# Minibinder substitutions against the chemotaxis protein CheW

The target is CheW from Alphaproteobacteria, and the binder has 94 residues.

Target sequence: MAASESAREVVTLEMQGEVFAIDAHWVREILDMVPVTEVPNARPFVSGLINVRGKVVPLADLRLRFGMPQSPPTVDTRVIVIDAMVDGEPTAVGILADRVYEVTEIAPAAIEETPRIGLRWRPEYISGIGKLGGDFIIILDMEQVLAVGSAAAQ

Starting design: HEYYVADYLKIKREQFERIYRQQEYLHNNAQDPESEKVFDEHLEFLIKIVGSERQARSLLFKVFIAFSRGRMTYEYDPATDIVTLILEDPFPFR

Modelled complex:
């Protein structure tokens, strides 16, 4: 068996030119962009609702959570549907991505703890920093990123 | 830079044709509630091929990514009736 404790499988994505990763164990499926139904008074990072095979799924735009500019969707825009725990309840959530790159493994020796200084992103949203192809990528902590009224909203 | 070995799947031609057809259907019917059954059948079939749900989900994502980019590249060997489906896409880090 390959070093099972060592490899961390991720789906890599782009938001506003920056590369992030979501642990693949969160991911249920990946879709092309679909029409969004706007919802009044949604949580700050929820941009609306989408229809996934007849089921209503909230769409999270993490650019809002991270204080990034929001660009219009393109032909590369994807939705990553994850199974998350939101307020203690299992919830399917769509994550808006400017692009989805690949599903790959990051060796544990290539994963570092989040530094407290030098990142523009809040450390509580980050589960680790991965090295991939000589570049660093930010591995998101999906529970913290999706938490209701999280400290990140400050 | 380090990319892990190119991902590929070696399967019988009829298995490839089923994967392709199911993926195409799901792609074209993403909002139709009737496609939920096809999604379950698609995942179950991938589980049969790779022997675990975790690996099948990884394969599901790779098949989606390859299909959505129009890069579902394959090689067919008529002597064995085997398709080698190439799921790798060059990592575009700048």
């Amino acid at each position: 068996m390959a070093a099972s404790e060592s490899a961390r499988e991720v789906v890599t994505l782009e938001m506003q030119g920056e590369v992030f990763a979501i642990d693949a164990h969160w991911v249920r499926e990946i879709l092309d962009m679909v029409p969004v139904t706007e919802v009044p008074n949604a949580r700050p990072f929820v941009s609306g609702l989408i229809n996934v095979r007849g089921k209503v799924v909230p769409l999270a735009d993490l650019r809002l959570r991270f204080g990034m500019p929001q660009s219009p969707p393109t032909v590369d825009t994807r939705v990553i549907v994850i199974d998350a725990m939101v307020d203690g309840e299992p919830t399917a959530v769509g994550i808006l991505a400017d692009r989805v790159y690949e599903v790959t493994e990051i060796a544990p020796a290539a994963i570092e703890e989040t530094p407290r200084i030098g990142l523009r992103w809040r450390p509580e949203y980050i589960s680790g920093i991965g090295k991939l192809g000589g570049d660093f990528i930010i591995i998101l902590d999906m529970e913290q990123v999706l938490a209701v009224g999280s400290a990140a909203a400050q | 830079h380090e990319y892990y070995v190119a991902d590929y799947l070696k399967i019988k031609r009829e298995q490839f044709e089923r994967i392709y057809r199911q993926q195409e259907y799901l792609h074209n019917n993403a909002q139709d509630p009737e496609s939920e059954k096809v999604f379950d059948e698609h995942l179950e079939f991938l589980i049969k091929i790779v022997g675990s749900e975790r690996q099948a989900r990884s394969l599901l994502f790779k098949v989606f990514i390859a299909f959505s980019r129009g890069r579902m590249t394959y090689e067919y060997d008529p002597a064995t009736d085997i398709v080698t489906l190439i799921l790798e896409d060059p990592f575009p880090f700048r």

All structures and changes in binding described here are predicted, not measured.

The starting design lies against the target's strands. Binder helix 3 sets Phe61, Phe64 and Ile65 on a largely hydrophobic patch around target Ile30. Binder Ala30 and Gln31 hydrogen-bond to the backbone of the target's Arg53–Gly54 loop, while binder Glu36 forms salt bridges with target Arg28, Arg53 and Lys55. Each mutant is compared with the baseline, the best design so far.

## 1. Gln31Tyr

Gln31Tyr is strongly disfavored by the calculation. The loop glutamine rests against target Val34 and Asn51, with backbone hydrogen bonds to Asn51 and Gly54. The mutant cannot be placed reliably, perhaps because a rigid ring does not fit this close approach.

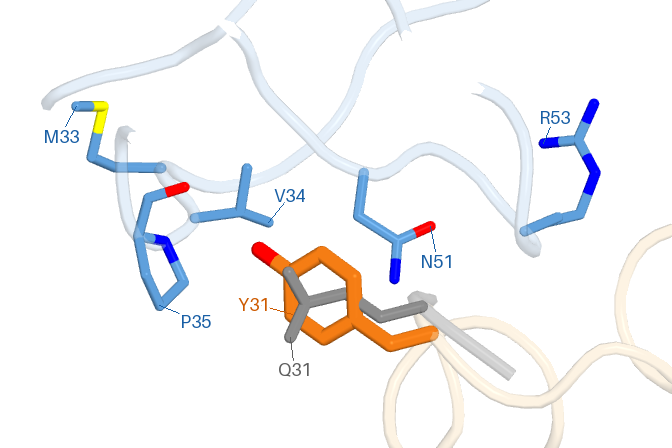
Gln31Tyr laid onto the earlier pose, with the old side chain gray, the new one orange, and target residues including Val34 and Asn51 blue. Each close-up shows one of several predicted models, with close polar atoms joined by dashes; some don't hold up in repeat predictions, and the text doesn't count them.

## 2. Phe93Ile

Phe93Ile leaves predicted binding about the same. In the C-terminal loop, phenylalanine meets target Val19, Leu132 and Ile137, whereas isoleucine meets Asp135. Those hydrophobic contacts seem to contribute little, though the baseline keeps Phe93.

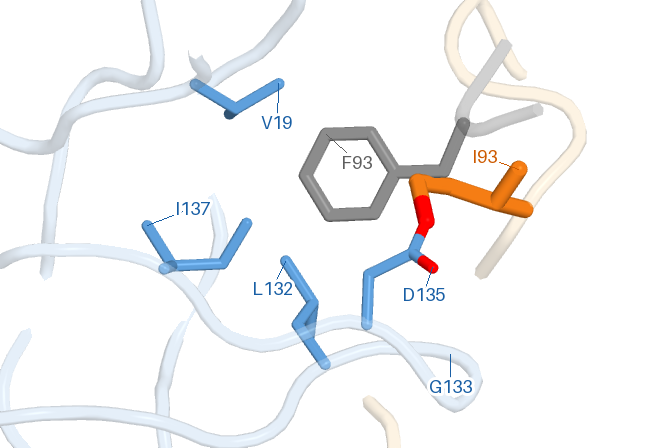
Phe93Ile with target Val19, Leu132, Asp135 and Ile137.

## 3. Ser35Trp

Ser35Trp is computed to be highly unfavorable. The small helix 2 serine sits against target Arg53, and with tryptophan no dependable binding arrangement emerges. Crowding by the bulky indole is a plausible cause.

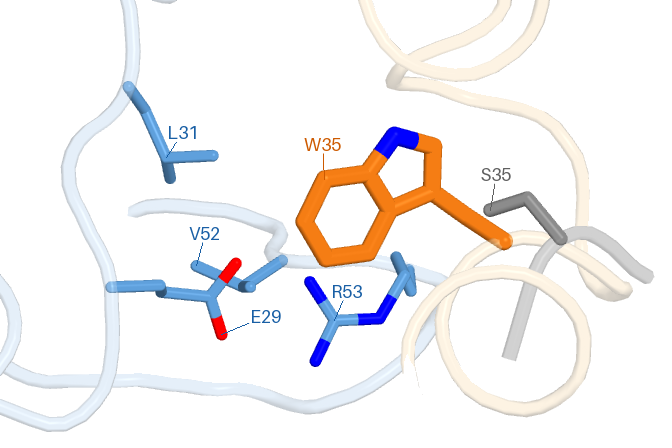
Ser35Trp laid onto the earlier pose, near target Glu29, Leu31 and Arg53.

## 4. Phe93Leu

The calculation is indifferent to Phe93Leu, which is not kept. Leucine trades the ring's contacts for target Tyr101, and binder Asp89 comes against the like-charged target Glu102. As with isoleucine, the aromatic ring appears dispensable.

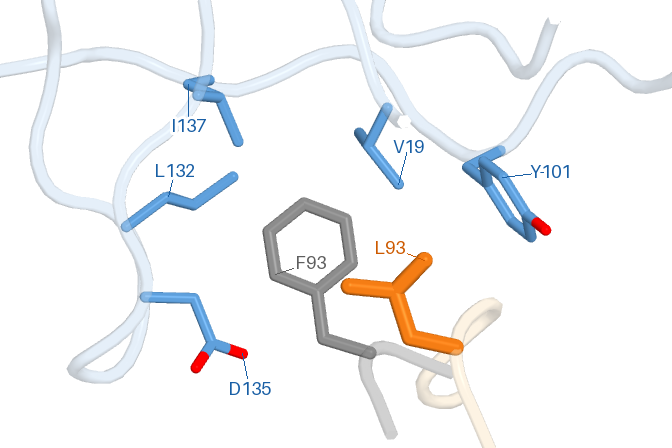
Phe93Leu with target Val19, Tyr101 and Leu132.

## 5. Glu2Arg

Glu2Arg is computed to be neutral. Neither side chain makes a lasting target contact from the N-terminal loop, which may be why reversing the charge achieves nothing.

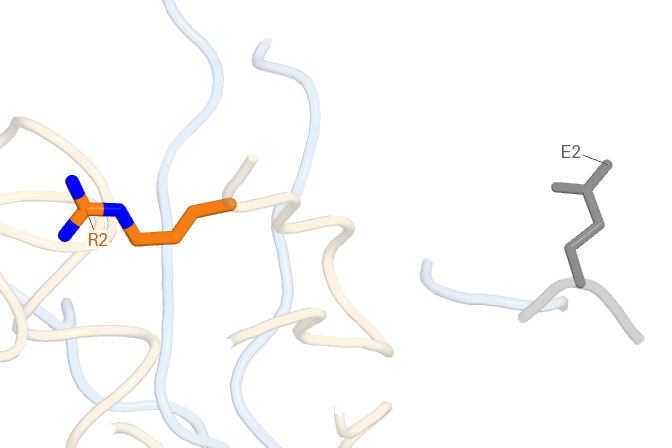
Glu2Arg, with the old binder laid onto the new pose and no target residue close enough to draw.

## 6. His1Ser

Predicted binding hardly changes with His1Ser. In this pose, neither histidine nor serine engages the target consistently from the tip of the chain.

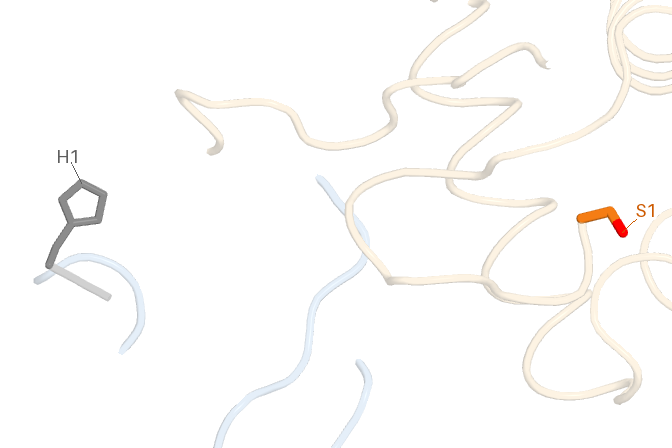
His1Ser, with the old binder laid onto the new pose and no target residue within drawing range.

## 7. Phe61Ile

Phe61Ile is favored by the calculation and enters the baseline. This helix 3 position keeps target Val27, Ile30 and Val103, gives up Arg28 and Glu29, and gains Val11. Binder Pro92 also reaches target Glu102. The compact, branched side chain probably suits this aliphatic patch better than a ring that extends to its charged neighbors.

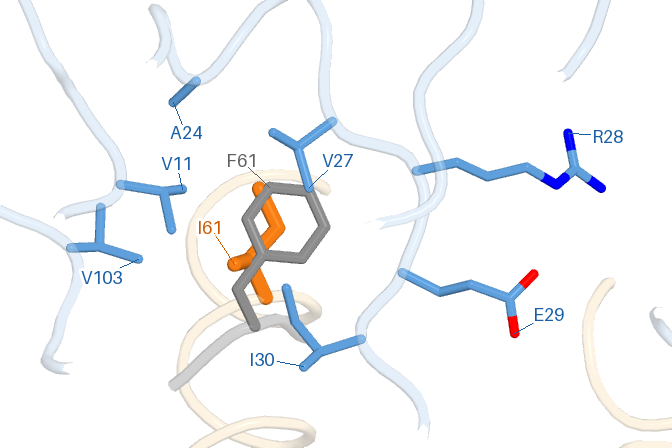
Phe61Ile among target Val11, Val27, Ile30 and Val103.

## 8. Lys62Ile

The calculation strongly disfavors Lys62Ile. The helix 3 lysine lies against target Val103, but the mutant's placement is uncertain, so its contacts offer no explanation. A hydrophobic neighbor does not guarantee that a hydrophobic substitution helps.

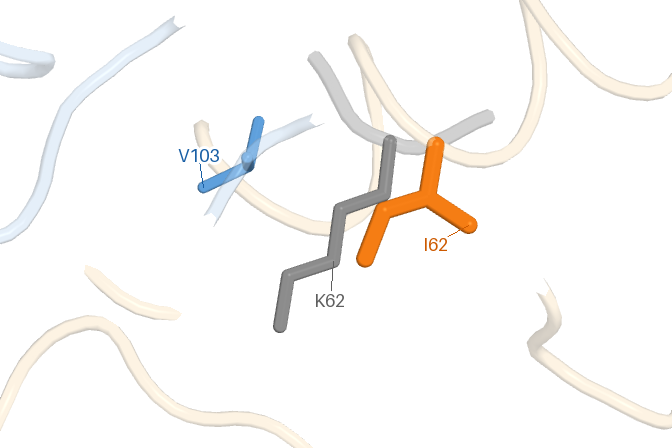
Lys62Ile beside target Val103.

## 9. Glu2Leu

Glu2Leu is computed to be favorable and is carried forward. Glutamate only grazes target Ala107, whereas leucine settles against Leu132. Binder Leu26 and Asn29 gain backbone hydrogen bonds to target Arg53, which loses its contact with binder Phe39. Since arginine is neutral here on an earlier baseline, the benefit likely reflects hydrophobic contact more than removal of the acid.

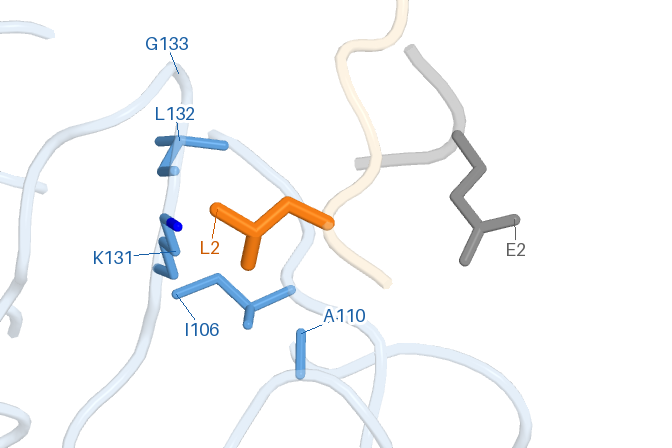
Glu2Leu near target Ile106 and Leu132, with the old binder laid onto the new pose.

## 10. Lys62Gln

Lys62Gln is disfavored by the calculation. Glutamine retains the contact with target Val103, and binder Phe93 gains target Thr12, but hydrogen bonds from binder Asn29 and Arg69 to target Arg53 and Tyr101, respectively, disappear. With isoleucine also unfavorable, lysine's charge or reach may matter, although no salt bridge is seen.

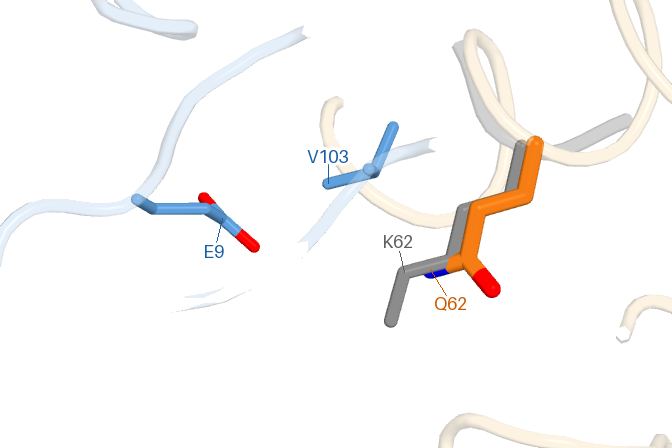
Lys62Gln with target Glu9 and Val103.

## 11. Arg54Lys

Arg54Lys makes no appreciable difference to the calculation. It preserves the positive charge at a helix 3 site where neither residue holds a target contact.

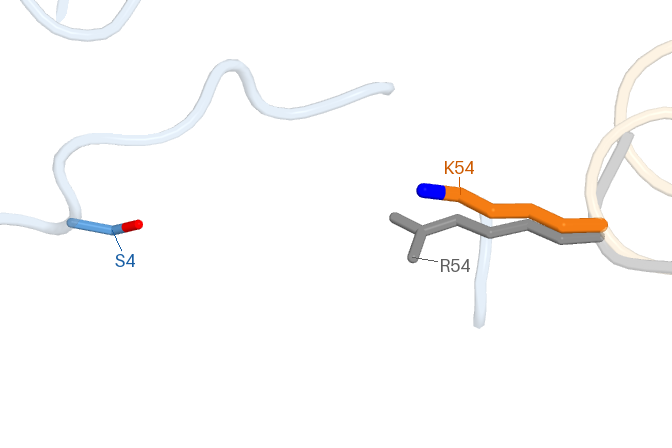
Arg54Lys with target Ser4.

## 12. Tyr3Arg

Tyr3Arg is computed to be level with the baseline. On binder strand 1, a glancing contact with target Leu132 gives way to one with Glu102, apparently too slight for the opposite charges to help.

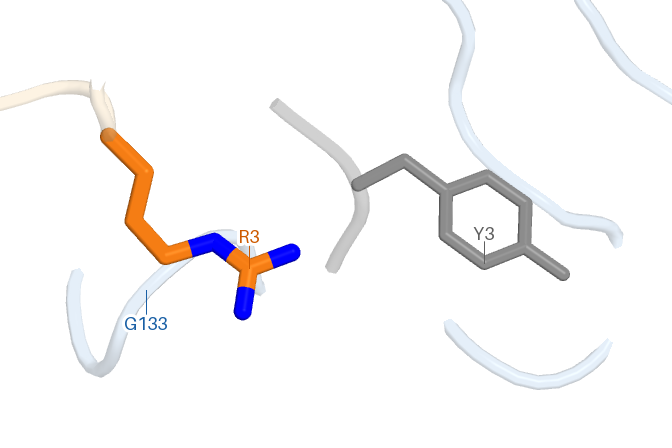
Tyr3Arg near target Gly133, with the old binder laid onto the new pose.

## 13. Arg69Met

Arg69Met is neither favored nor disfavored by the calculation. The helix 3 arginine hydrogen-bonds to the backbone of target Tyr101, while methionine merely brushes Arg78, Val100 and Tyr101. That bond seems to bring little net benefit.

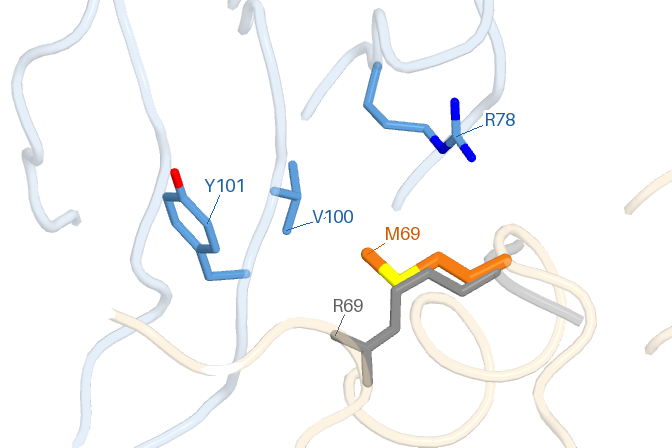
Arg69Met with target Arg78, Val100 and Tyr101.

## 14. His27Asn

His27Asn is computed to be unfavorable. Histidine on helix 1 hydrogen-bonds to target Asp32, which asparagine scarcely reaches. Binder Leu26 and Asn29 also lose their backbone bonds to target Arg53, while binder Phe39 regains contact with it. Asparagine can donate hydrogen bonds too, but is probably too short here.

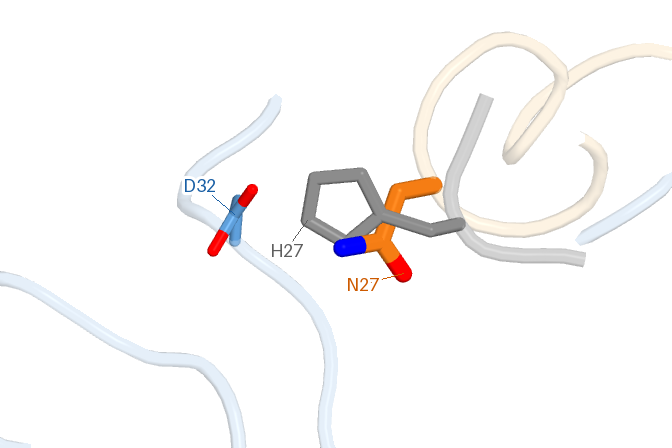
His27Asn beside target Asp32.

## 15. Pro92Leu

With Pro92Leu, predicted binding stays about level. The loop proline has no persistent contact in this baseline, and leucine lies against target Tyr101 and Glu102. The added contact brings no evident gain, so proline stays.

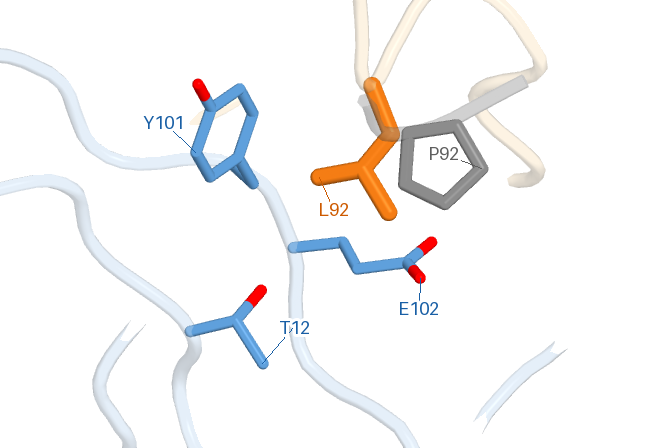
Pro92Leu with target Thr12, Tyr101 and Glu102.

## 16. Gln55Glu

Gln55Glu has essentially no computed effect. Neither the amide nor the acid finds a regular target partner from this helix 3 position.

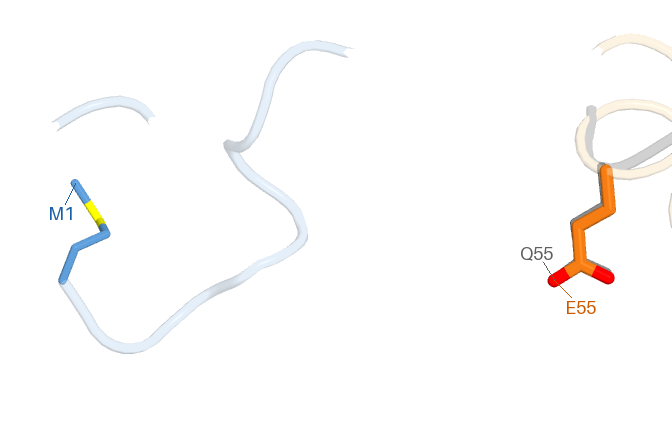
Gln55Glu with target Met1.

## 17. Asp89Ala

The calculation favors Asp89Ala, and it joins the baseline. On binder strand 3, aspartate only skims target Glu102, whereas alanine rests against it, plausibly because repulsion between the acids is gone. The pose also shifts: binder His1 hydrogen-bonds to target Tyr101, and binder Tyr4 to Glu102, while binder Leu26 and Asn29 release target Arg53. The gain may therefore extend beyond the substituted site.

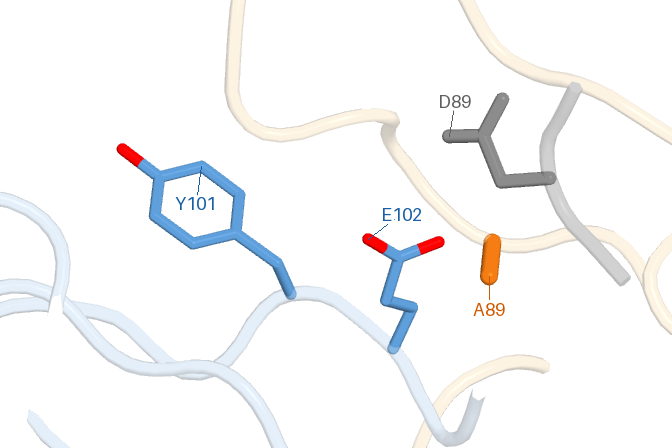
Asp89Ala with target Tyr101 and Glu102.

## 18. Phe64Gln

Phe64Gln is computed to be roughly neutral and is not kept. The helix 3 ring covers target Ile30, Leu31 and Arg78, while glutamine meets Glu29 and hydrogen-bonds to the Ile30 backbone. Binder His1 and Tyr4 lose their hydrogen bonds, but binder Leu2 reaches target Arg99 and binder Leu26 returns to Arg53. These gains and losses may cancel.

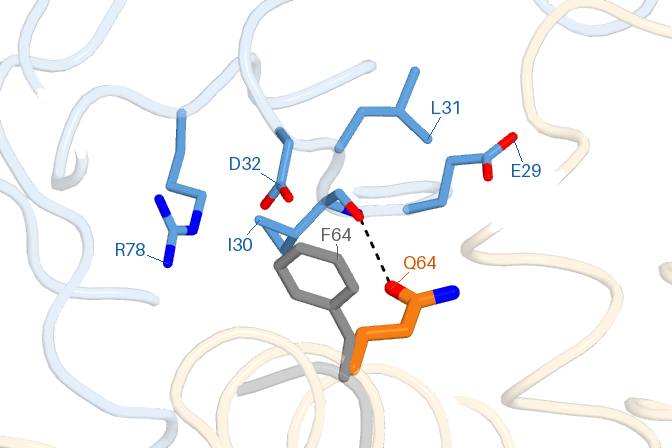
Phe64Gln with target Glu29, Ile30, Leu31 and Arg78.

## The resulting design

The best design carries Glu2Leu, Phe61Ile and Asp89Ala. The calculation strongly favors it over the start, and its interface is predicted with confidence.

Final sequence: HLYYVADYLKIKREQFERIYRQQEYLHNNAQDPESEKVFDEHLEFLIKIVGSERQARSLLIKVFIAFSRGRMTYEYDPATDIVTLILEAPFPFR

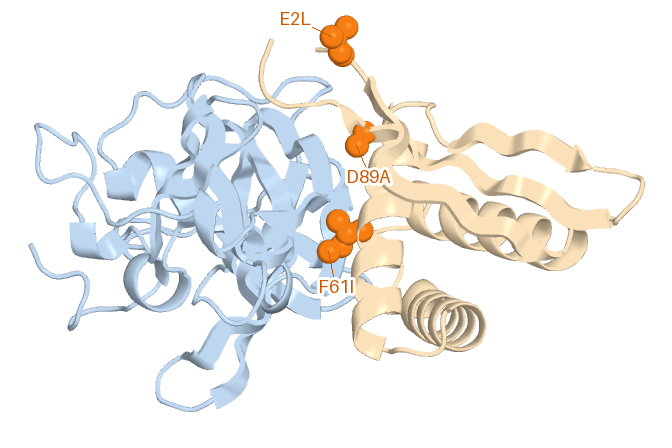
The final complex, with the target pale blue, the binder pale orange, and the Glu2Leu, Phe61Ile and Asp89Ala side chains as orange spheres.

## What this target wants from a binder

The predictions favor aliphatic side chains on the target's hydrophobic patches: binder Ile61 against target Val11, Val27, Ile30 and Val103, and leucine at binder position 2, although its contact with target Leu132 does not persist in the final pose. Beside target Glu102, they prefer a small, uncharged residue at binder position 89 to an acid.

Around target Asp32 and the Arg53 loop, they favor polar residues of suitable size: binder His27 for its hydrogen bond, glutamine at 31 and a small serine at 35. Binder Glu36 keeps its salt bridges there, though no mutant tests it. On helix 3, lysine is preferred at 62.

The substitutions tried at binder positions 1, 3, 54, 55, 64, 69, 92 and 93 change predicted binding little. The predictions argue against large aromatics at 31 and 35, shortening His27 to asparagine, and replacing Lys62 with uncharged isoleucine or glutamine.